Student: One arginine stands out on this target's binding face: it sits on a loop, and an acidic side chain from the binder pairs with it. The target is a CBS domain-containing protein from Pseudomonadaceae, and the binder is a minibinder of 66 residues.
Target sequence: MKSVAEILRAKSHTHLFGVEPTTTVLEAALLMAEKDIGALVVMQGGELVGIVTERDFVRRVAALERSAYATTIEEVMTSNLFVVTPRDSNQYCMQLMTEKNLRHLPVLDNGKLVGLLSIRDLVRDITAEQESLIQHLEQYIRGA
Starting binder sequence: SDDFEDFEELFDEEDDDDDGGGNSKSAIIKRLIRRYDYYDKHIFNPKYIMIRKILLIRLLIVLELQ

Folding the sequences together gives this model.
């Protein structure tokens, strides 16, 4: 069973990208495209105040025919957050995401933001572990 | 035809949203959101990640039309 800390270390480039509540939807969407990511943390005064995703732009901007230039992140972000720690297990994170219908979890270490997990991060890690185990057992059976 | 929603179809000239049917801003947005929702249900398919990003970019462009 892997911890959140292990999953974050295994991610290539652990840069955590964020925006401020006053950032426009357009600016945030351009940042997401530039960095090839689907979610951003929202920081105010060095504290985590929210999270925003591509789905929020679809649901809370495009569906309402709002201007990406004129709409700010604080207007569309999620501020009632579920968070995890580096010591939490991948299983606990999957359960939390499933139960609360979440695709991303901020990671706090002693109140400090240290990362952002996606459901794809969790699934990719679990799948890779299962494939490694299968290959190891196959080699053992063959006597290699 | 409605069974066929892969990456190549997204870039295909068969995209006729502006052809002569509902081409109002609202109609275009609703069609793009419906397409986005289809690919959003398949979050683990890596081919669909790029499709969702392209659809979002198109949505943001359409929002700024008069």
């Amino acid at each position: 069973m892997k911890s959140v800390a292990e999953i974050l270390r295994a991610k290539s480039h652990t840069h955590l990208f964020g925006v401020e509540p006053t950032t426009t939807v357009l600016e945030a969407a351009l940042l997401m495209a530039e960095k090839d990511i689907g979610a951003l943390v929202v920081m105010q005064g060095g504290e985590l105040v929210g999270i925003v995703t591509e789905r929020d732009f679809v649901r809370r901007v495009a569906a309402l025919e709002r201007s990406a230039y004129a709409t700010t992140i604080e207007e569309v972000m999620t501020s009632n957050l579920f968070v995890v720690t580096p010591r939490d297990s991948n299983q606990y994170c999957m359960q939390l995401m499933t139960e609360k219908n979440l695709r991303h979890l901020p990671v706090l270490d002693n109140g400090k933001l240290v990362g952002l997990l996606s459901i794809r991060d969790l699934v990719r890690d679990i799948t890779a572990e299962q494939e490694s185990l299968i290959q190891h057992l196959e080699q053992y059976i063959r006597g290699a | 035809s409605d069974d066929f929603e892969d990456f190549e179809e997204l870039f295909d000239e068969e995209d006729d949203d502006d052809d002569g049917g509902g081409n109002s801003k609202s109609a275009i947005i609703k069609r793009l959101i419906r397409r986005y929702d289809y690919y959003d249900k398949h979050i683990f398919n890596p081919k669909y990640i790029m499709i969702r990003k392209i659809l979002l970019i198109r949505l943001l462009i359409v929002l700024e039309l008069q």
What holds the two together?

Tutor: Everything here, structures and outcomes alike, is computed; none of it is an experimental finding. That arginine is the target's Arg103. In the model, the binder's Asp40, on helix 2, forms salt bridges with target Arg103 and Arg55, and its backbone hydrogen-bonds to Arg103. Nearby, binder Asp37 pairs with target Arg59. Helix 2 also lays Ile33 against target Val58, Ala62 and Ala63. From helix 3, binder Lys53 reaches target Asp36, Ile37 and Glu54, Leu56, Leu59 and Leu63 cover greasy ground, and Glu64 hydrogen-bonds around target Ser67 and Ala68. The starting design is our first reference.

Student: Round one is Arg35→Ile on helix 2. Does it reduce how well the binder holds onto the target?

Tutor: Yes, the predicted hold is reduced, so the reference stays. Neither side chain has a steady contact with the target, so the contacts don't explain the loss. A position can matter without touching the partner.

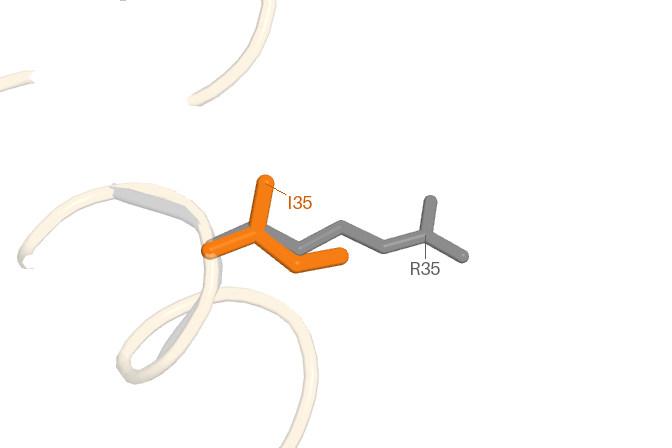
Binder Arg35→Ile, with the old side chain in gray and the new one in orange; target residues would be blue, but none is close enough to be drawn. These views use one predicted model apiece and draw its polar contacts as dashes; the description keeps to bonds found in a majority of the models.

Student: Next, four substitutions together: Ile29→Lys, Ile33→Leu, Phe44→Arg and Leu60→Pro. I'm worried they might wreck binding. Should I be?

Tutor: Yes, binding is predicted to worsen greatly, and the reference stays. Before, Ile29 rested on target Glu65, Ile33 on Val58, Ala62 and Ala63, and Phe44 on Ile119 and Val123, while Leu60 only grazed Ala29 and Ala68. The variant's pose is too uncertain to read new contacts. Proline tends to disrupt helices, which may contribute, but the set can't be untangled.

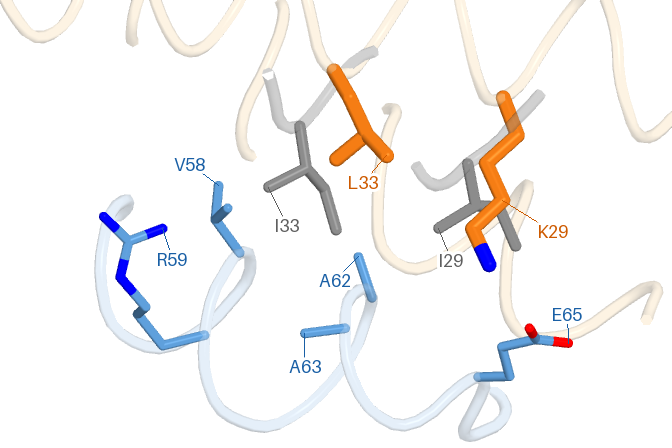
Binder Ile33→Leu and Ile29→Lys, laid onto the earlier design's pose, near target Val58, Arg59, Ala62, Ala63 and Glu65.

Student: Ile33→Leu by itself, then: does that variant bind more tightly or more loosely than the reference?

Tutor: More loosely, by prediction, and it is not kept. Ile33 touches target Val58, Ala62 and Ala63; Leu33 keeps only Ala63. Both are greasy and equal in size, so the branching shape probably decides how well the side chain fits here.

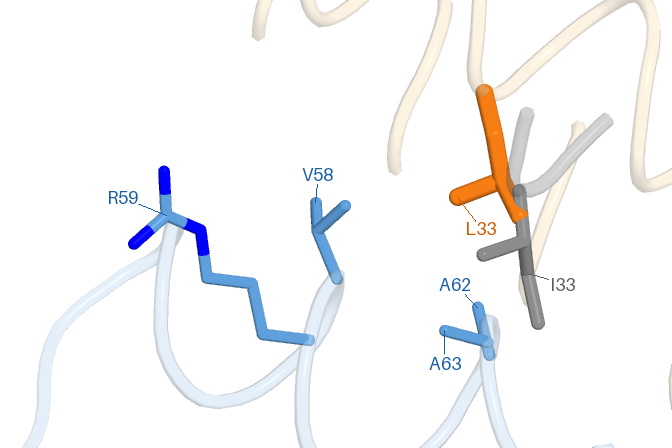
Binder Ile33→Leu beside target Val58, Arg59, Ala62 and Ala63.

Student: Is the binder improved by Asp40→Glu, Lys53→Leu, Leu63→Trp and Glu64→Phe together?

Tutor: It appears not; predicted binding is far worse, and the reference stands. The round alters the Asp40 pairing with target Arg55 and Arg103, removes Lys53's charge beside Asp36 and Glu54, enlarges Leu63 against Val61, Ala62 and Glu65, and takes away Glu64's hydrogen bonds at Ser67 and Ala68. Losing polar partners is a likely part of the cost, but no single change can be blamed, and the new pose is unreliable.

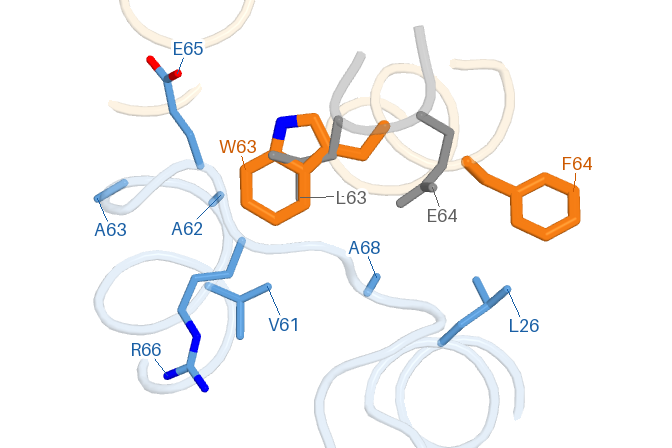
Binder Leu63→Trp and Glu64→Phe near target Leu26, Val61, Ala62, Ala63, Glu65, Arg66 and Ala68.

Student: Do Ile33→Leu, Leu56→Phe, Leu59→Lys and Leu63→Ala reduce the hold?

Tutor: Yes, the model expects a much weaker hold, so nothing carries forward. Ile33→Leu was already unfavorable alone. The other three sit on helix 3, where Leu56 covers target Glu54 and Phe57, Leu59 meets Ala62, and Leu63 meets Val61, Ala62 and Glu65. Putting a charge and a smaller side chain on this greasy strip plausibly hurts, though the shares are unknown and the pose can't be trusted.

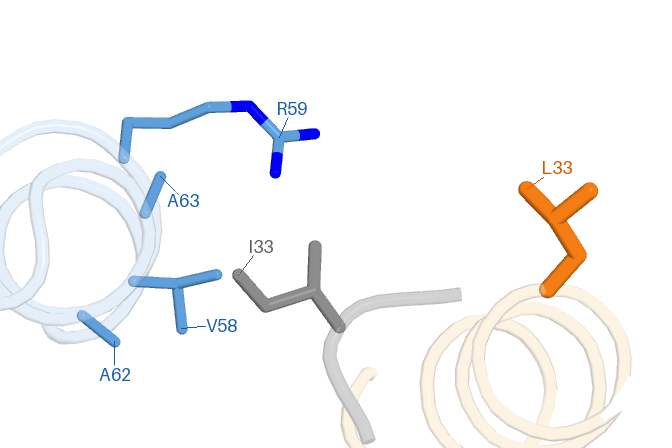
Binder Ile33→Leu, laid onto the earlier design's pose, near target Val58, Arg59, Ala62 and Ala63.

Student: I'm worried Lys41→Gln, on helix 2, might wreck binding. Should I be?

Tutor: No, it seems to leave predicted binding alone, and the reference is unchanged. Lys41 has no steady contact; Gln41 rests against target Arg142. Trading a positive charge for a neutral side chain may suit that neighbor, but the new touch brings no clear gain.

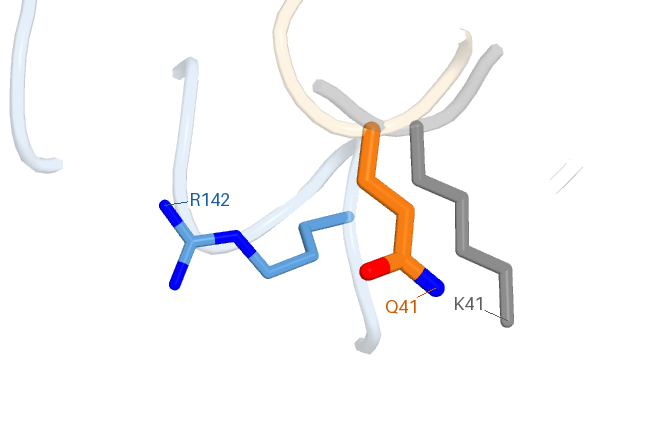
Binder Lys41→Gln near target Arg142, with the old binder laid onto the new pose.

Student: What about Lys25→Ala, Asp37→Ser, Ile43→Met and Glu64→Ile together: tighter or looser than the reference?

Tutor: Much looser, according to the predictions, and the set is dropped. Lys25 touched nothing steadily, but Asp37 paired with target Arg59, Ile43 lay against Arg103 and Ile119, and Glu64 hydrogen-bonded at Ser67 and Ala68. Two acidic side chains vanish at once, a plausible cause. With no dependable pose, the round can't divide the blame.

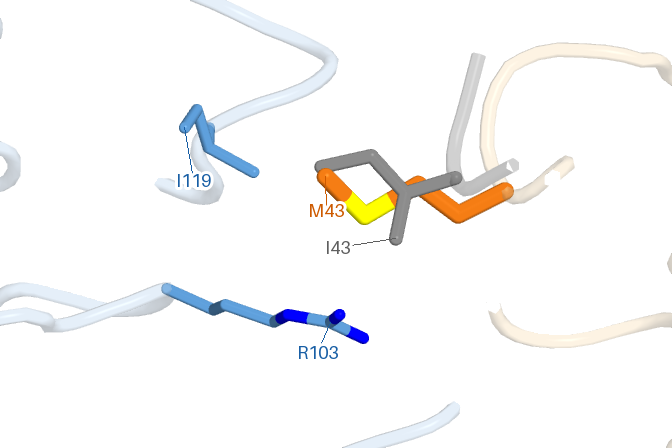
Binder Ile43→Met near target Arg103 and Ile119.

Student: Is the binder improved by Ile43→Phe, Lys53→Asn, Leu56→His and Leu63→Trp?

Tutor: It appears not; predicted binding drops sharply, and the reference stays. Lys53 had a salt bridge with target Glu54 and a hydrogen bond to the backbone of Ile37, and neutral Asn can't supply that charge. Leu56 and Leu63 also give up their greasy fit for a more polar ring and a bulkier one. Any of these could contribute; the modelled pose is too doubtful to say which.

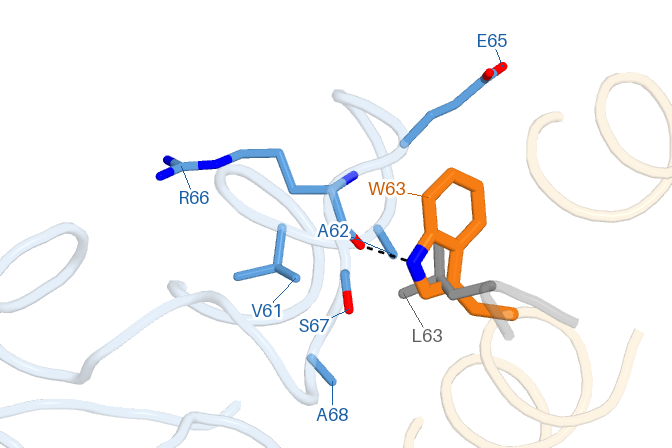
Binder Leu63→Trp near target Val61, Ala62, Glu65, Arg66, Ser67 and Ala68.

Student: Do His42→Phe, in the loop, and Lys53→Arg, on helix 3, reduce the hold?

Tutor: No, the hold is predicted to become firmer, and this pair becomes the new reference. Phe42, like His42, has no steady contact. Arg53 forms salt bridges with both target Asp36 and Glu54, where Lys53 paired only with Glu54. Arginine keeps the positive charge and has a longer reach, which may help. Elsewhere, binder Phe44 gains target Arg120 while Ile43 loses Ile119. The two substitutions came together, so the credit stays shared.

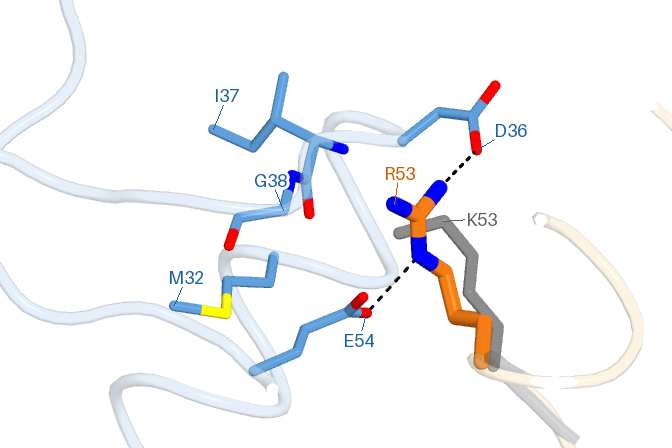
Binder Lys53→Arg near target Met32, Asp36, Ile37, Gly38 and Glu54.

Student: I'm worried Ile49→Val, on helix 3, might wreck binding. Should I be?

Tutor: No, predicted binding is about the same, and the reference stays as it was. Both side chains lie against target Arg120. Valine is only slightly smaller and just as greasy, so this spot seems to tolerate the trim.

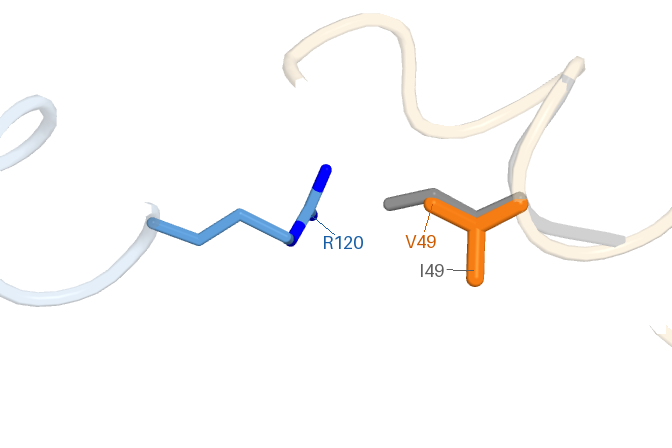
Binder Ile49→Val beside target Arg120.

Student: Does Glu64→Lys, near the end of helix 3, make the binder hold more tightly or more loosely?

Tutor: Far more loosely, by prediction, so Glu64 remains. Glu64 hydrogen-bonds to target Ser67 and the backbone of Ala68, and lies against Tyr69; Lys64 keeps no steady contact. Reversing the charge probably spoils that polar match. Binder Arg53 gains contacts with target Asp36, but they don't make up for it. This substitution was made alone, so the loss belongs to it.

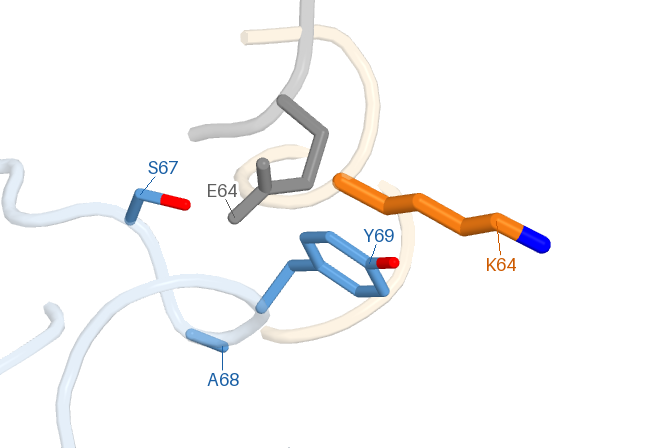
Binder Glu64→Lys near target Ser67, Ala68 and Tyr69.

Student: Is the binder improved by Arg52→Lys, also on helix 3?

Tutor: It appears so: predicted binding is better, and Lys52 joins the reference. The contacts don't explain why. Arg52 had no steady contact, and Lys52 sits near target Arg103, a like charge that should not help by itself. Binder Arg53 also comes to lie against target Asp36, a small gain at most.

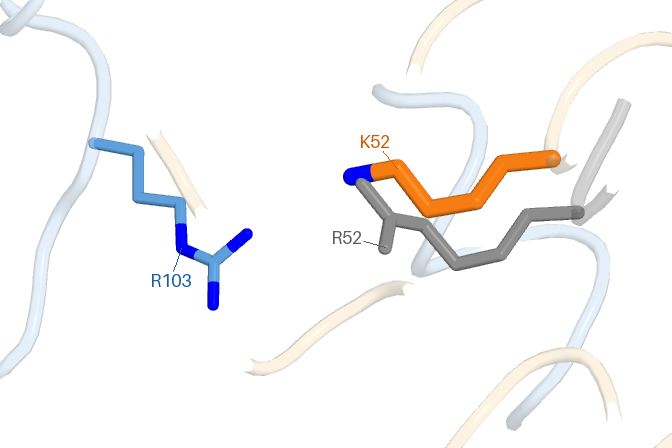
Binder Arg52→Lys near target Arg103.

Student: Do Phe7→Glu, Lys41→Gln, Ile43→Pro and Met50→Lys together reduce the hold?

Tutor: No, the hold is expected to be firmer, and all four carry into the new reference. Positions 7, 41 and 50 have no steady contact before or after, and Pro43 only grazes target Arg103 and Arg120, where Ile43 lay against Arg103. Binder Leu60 gains Ala68 and Arg53 gains a contact with Glu54, while Tyr36 loses Arg55. Lys41→Gln was neutral alone in an earlier reference, but nothing isolates the other three, and the contacts don't settle the cause.

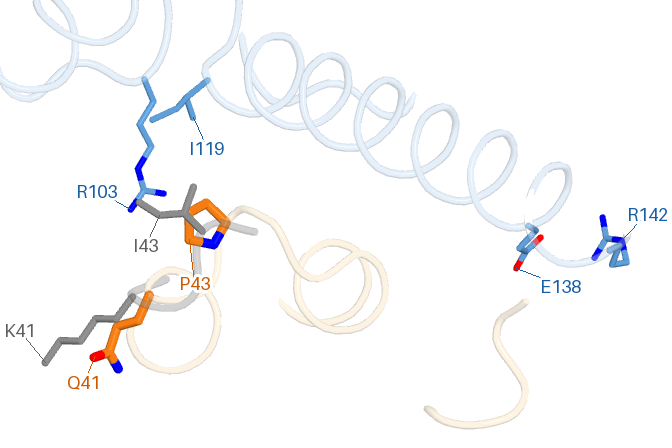
Binder Ile43→Pro and Lys41→Gln near target Arg103, Ile119, Glu138 and Arg142.

Student: I'm worried Ile33→Met, Arg53→Gly, Leu56→Gln and Ile57→Tyr might wreck binding. Should I be?

Tutor: Yes, binding is predicted to be far worse, and the reference stays. Glycine strips away the side chain that pairs with target Asp36 and Glu54, a likely loss. Gln56 also puts a polar group where Leu56 met Glu54 and Phe57, Met33 replaces the branched Ile33, and Ile57 had only grazed Ala29 and Ala33. The four can't be separated, and the pose is not reliable.

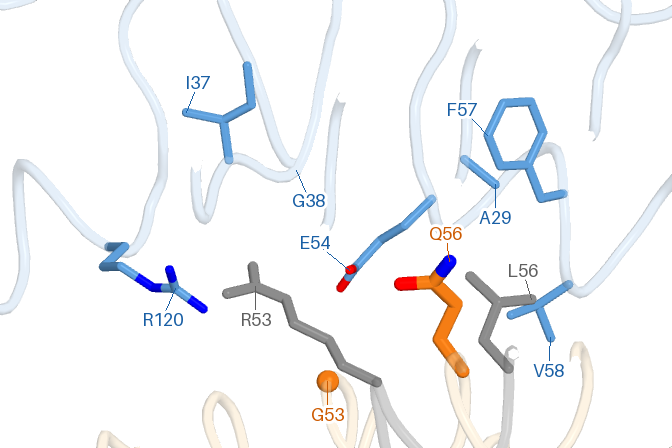
Binder Arg53→Gly and Leu56→Gln near target Ala29, Ile37, Gly38, Glu54, Phe57, Val58 and Arg120.

Student: Is Leu59→Val, on helix 3, tighter or looser than the reference?

Tutor: Neither; it is predicted to bind about as well, so the reference keeps Leu59. Both side chains rest on target Ala62. A slightly smaller greasy group seems enough for so small a partner.

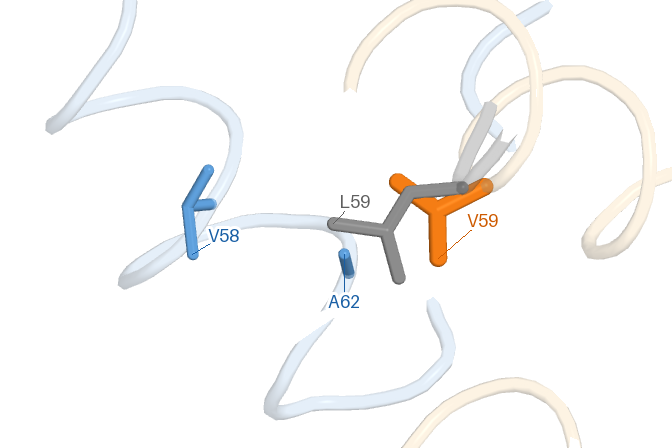
Binder Leu59→Val near target Val58 and Ala62.

Student: Is the binder improved by Phe44→Arg, in the loop?

Tutor: It appears not; predicted binding worsens, and Phe44 stays. Phe44 covers target Ile119, Arg120 and Val123. Arg44 keeps Ile119 and gains a salt bridge with Glu138, but loses the other two. Swapping a greasy ring for a charge probably costs more here than the new pairing returns. Binder Leu60 and Leu63 also lose contacts, with Ala68 and Val61.

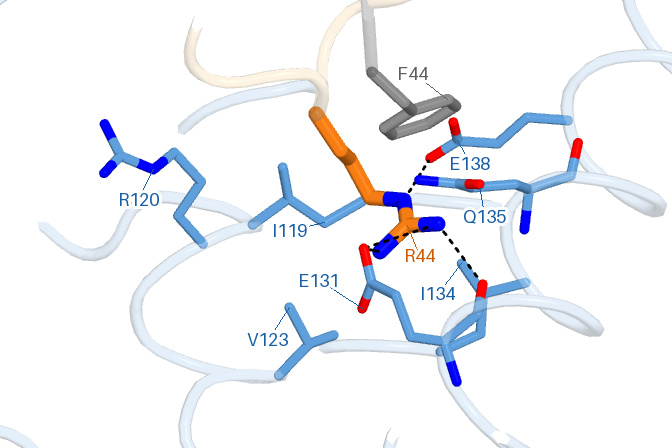
Binder Phe44→Arg near target Ile119, Arg120, Val123, Glu131, Ile134, Gln135 and Glu138.

Student: Which design ends up best?

Tutor: The reference carrying Phe7→Glu, Lys41→Gln, His42→Phe, Ile43→Pro, Met50→Lys, Arg52→Lys and Lys53→Arg. It is predicted to bind far better than the starting design.
Final binder sequence: SDDFEDEEELFDEEDDDDDGGGNSKSAIIKRLIRRYDYYDQFPFNPKYIKIKRILLIRLLIVLELQ

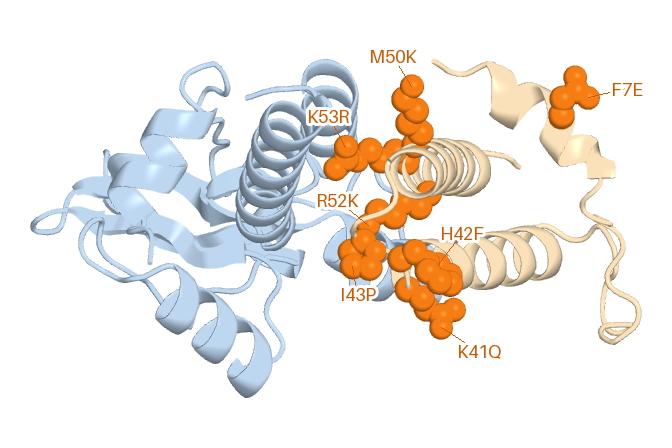
The whole final complex, target pale blue and binder pale orange, with the side chains that differ from the start as orange spheres.

Student: So what does this target want from a binder?

Tutor: The predictions favor charge matched to charge around a greasy center. Acids at binder positions 37 and 40 face target Arg59, Arg55 and Arg103; their replacements failed only in groups, so keeping them is sensible rather than proven. A positive side chain at 53 suits target Asp36 and Glu54: arginine came with a gain, while leucine, asparagine and glycine appeared only in failing sets. Glutamate at 64 has the clearest support, since lysine alone was very costly.

For the greasy positions, keep isoleucine at 33, where leucine alone did worse, and phenylalanine at 44, where arginine did. Positions 49 and 59 accept isoleucine or leucine, respectively, or the smaller valine. Leucine at 56 and 63 is the cautious choice, because polar, bulky or small replacements there were tried only in losing groups.

Avoid reversing a charge that already has a partner, or giving up greasy cover for one new salt bridge. And don't treat residues without contacts as free to change: Arg35→Ile looked harmful and Arg52→Lys helpful, with no clear reason in the contacts for either.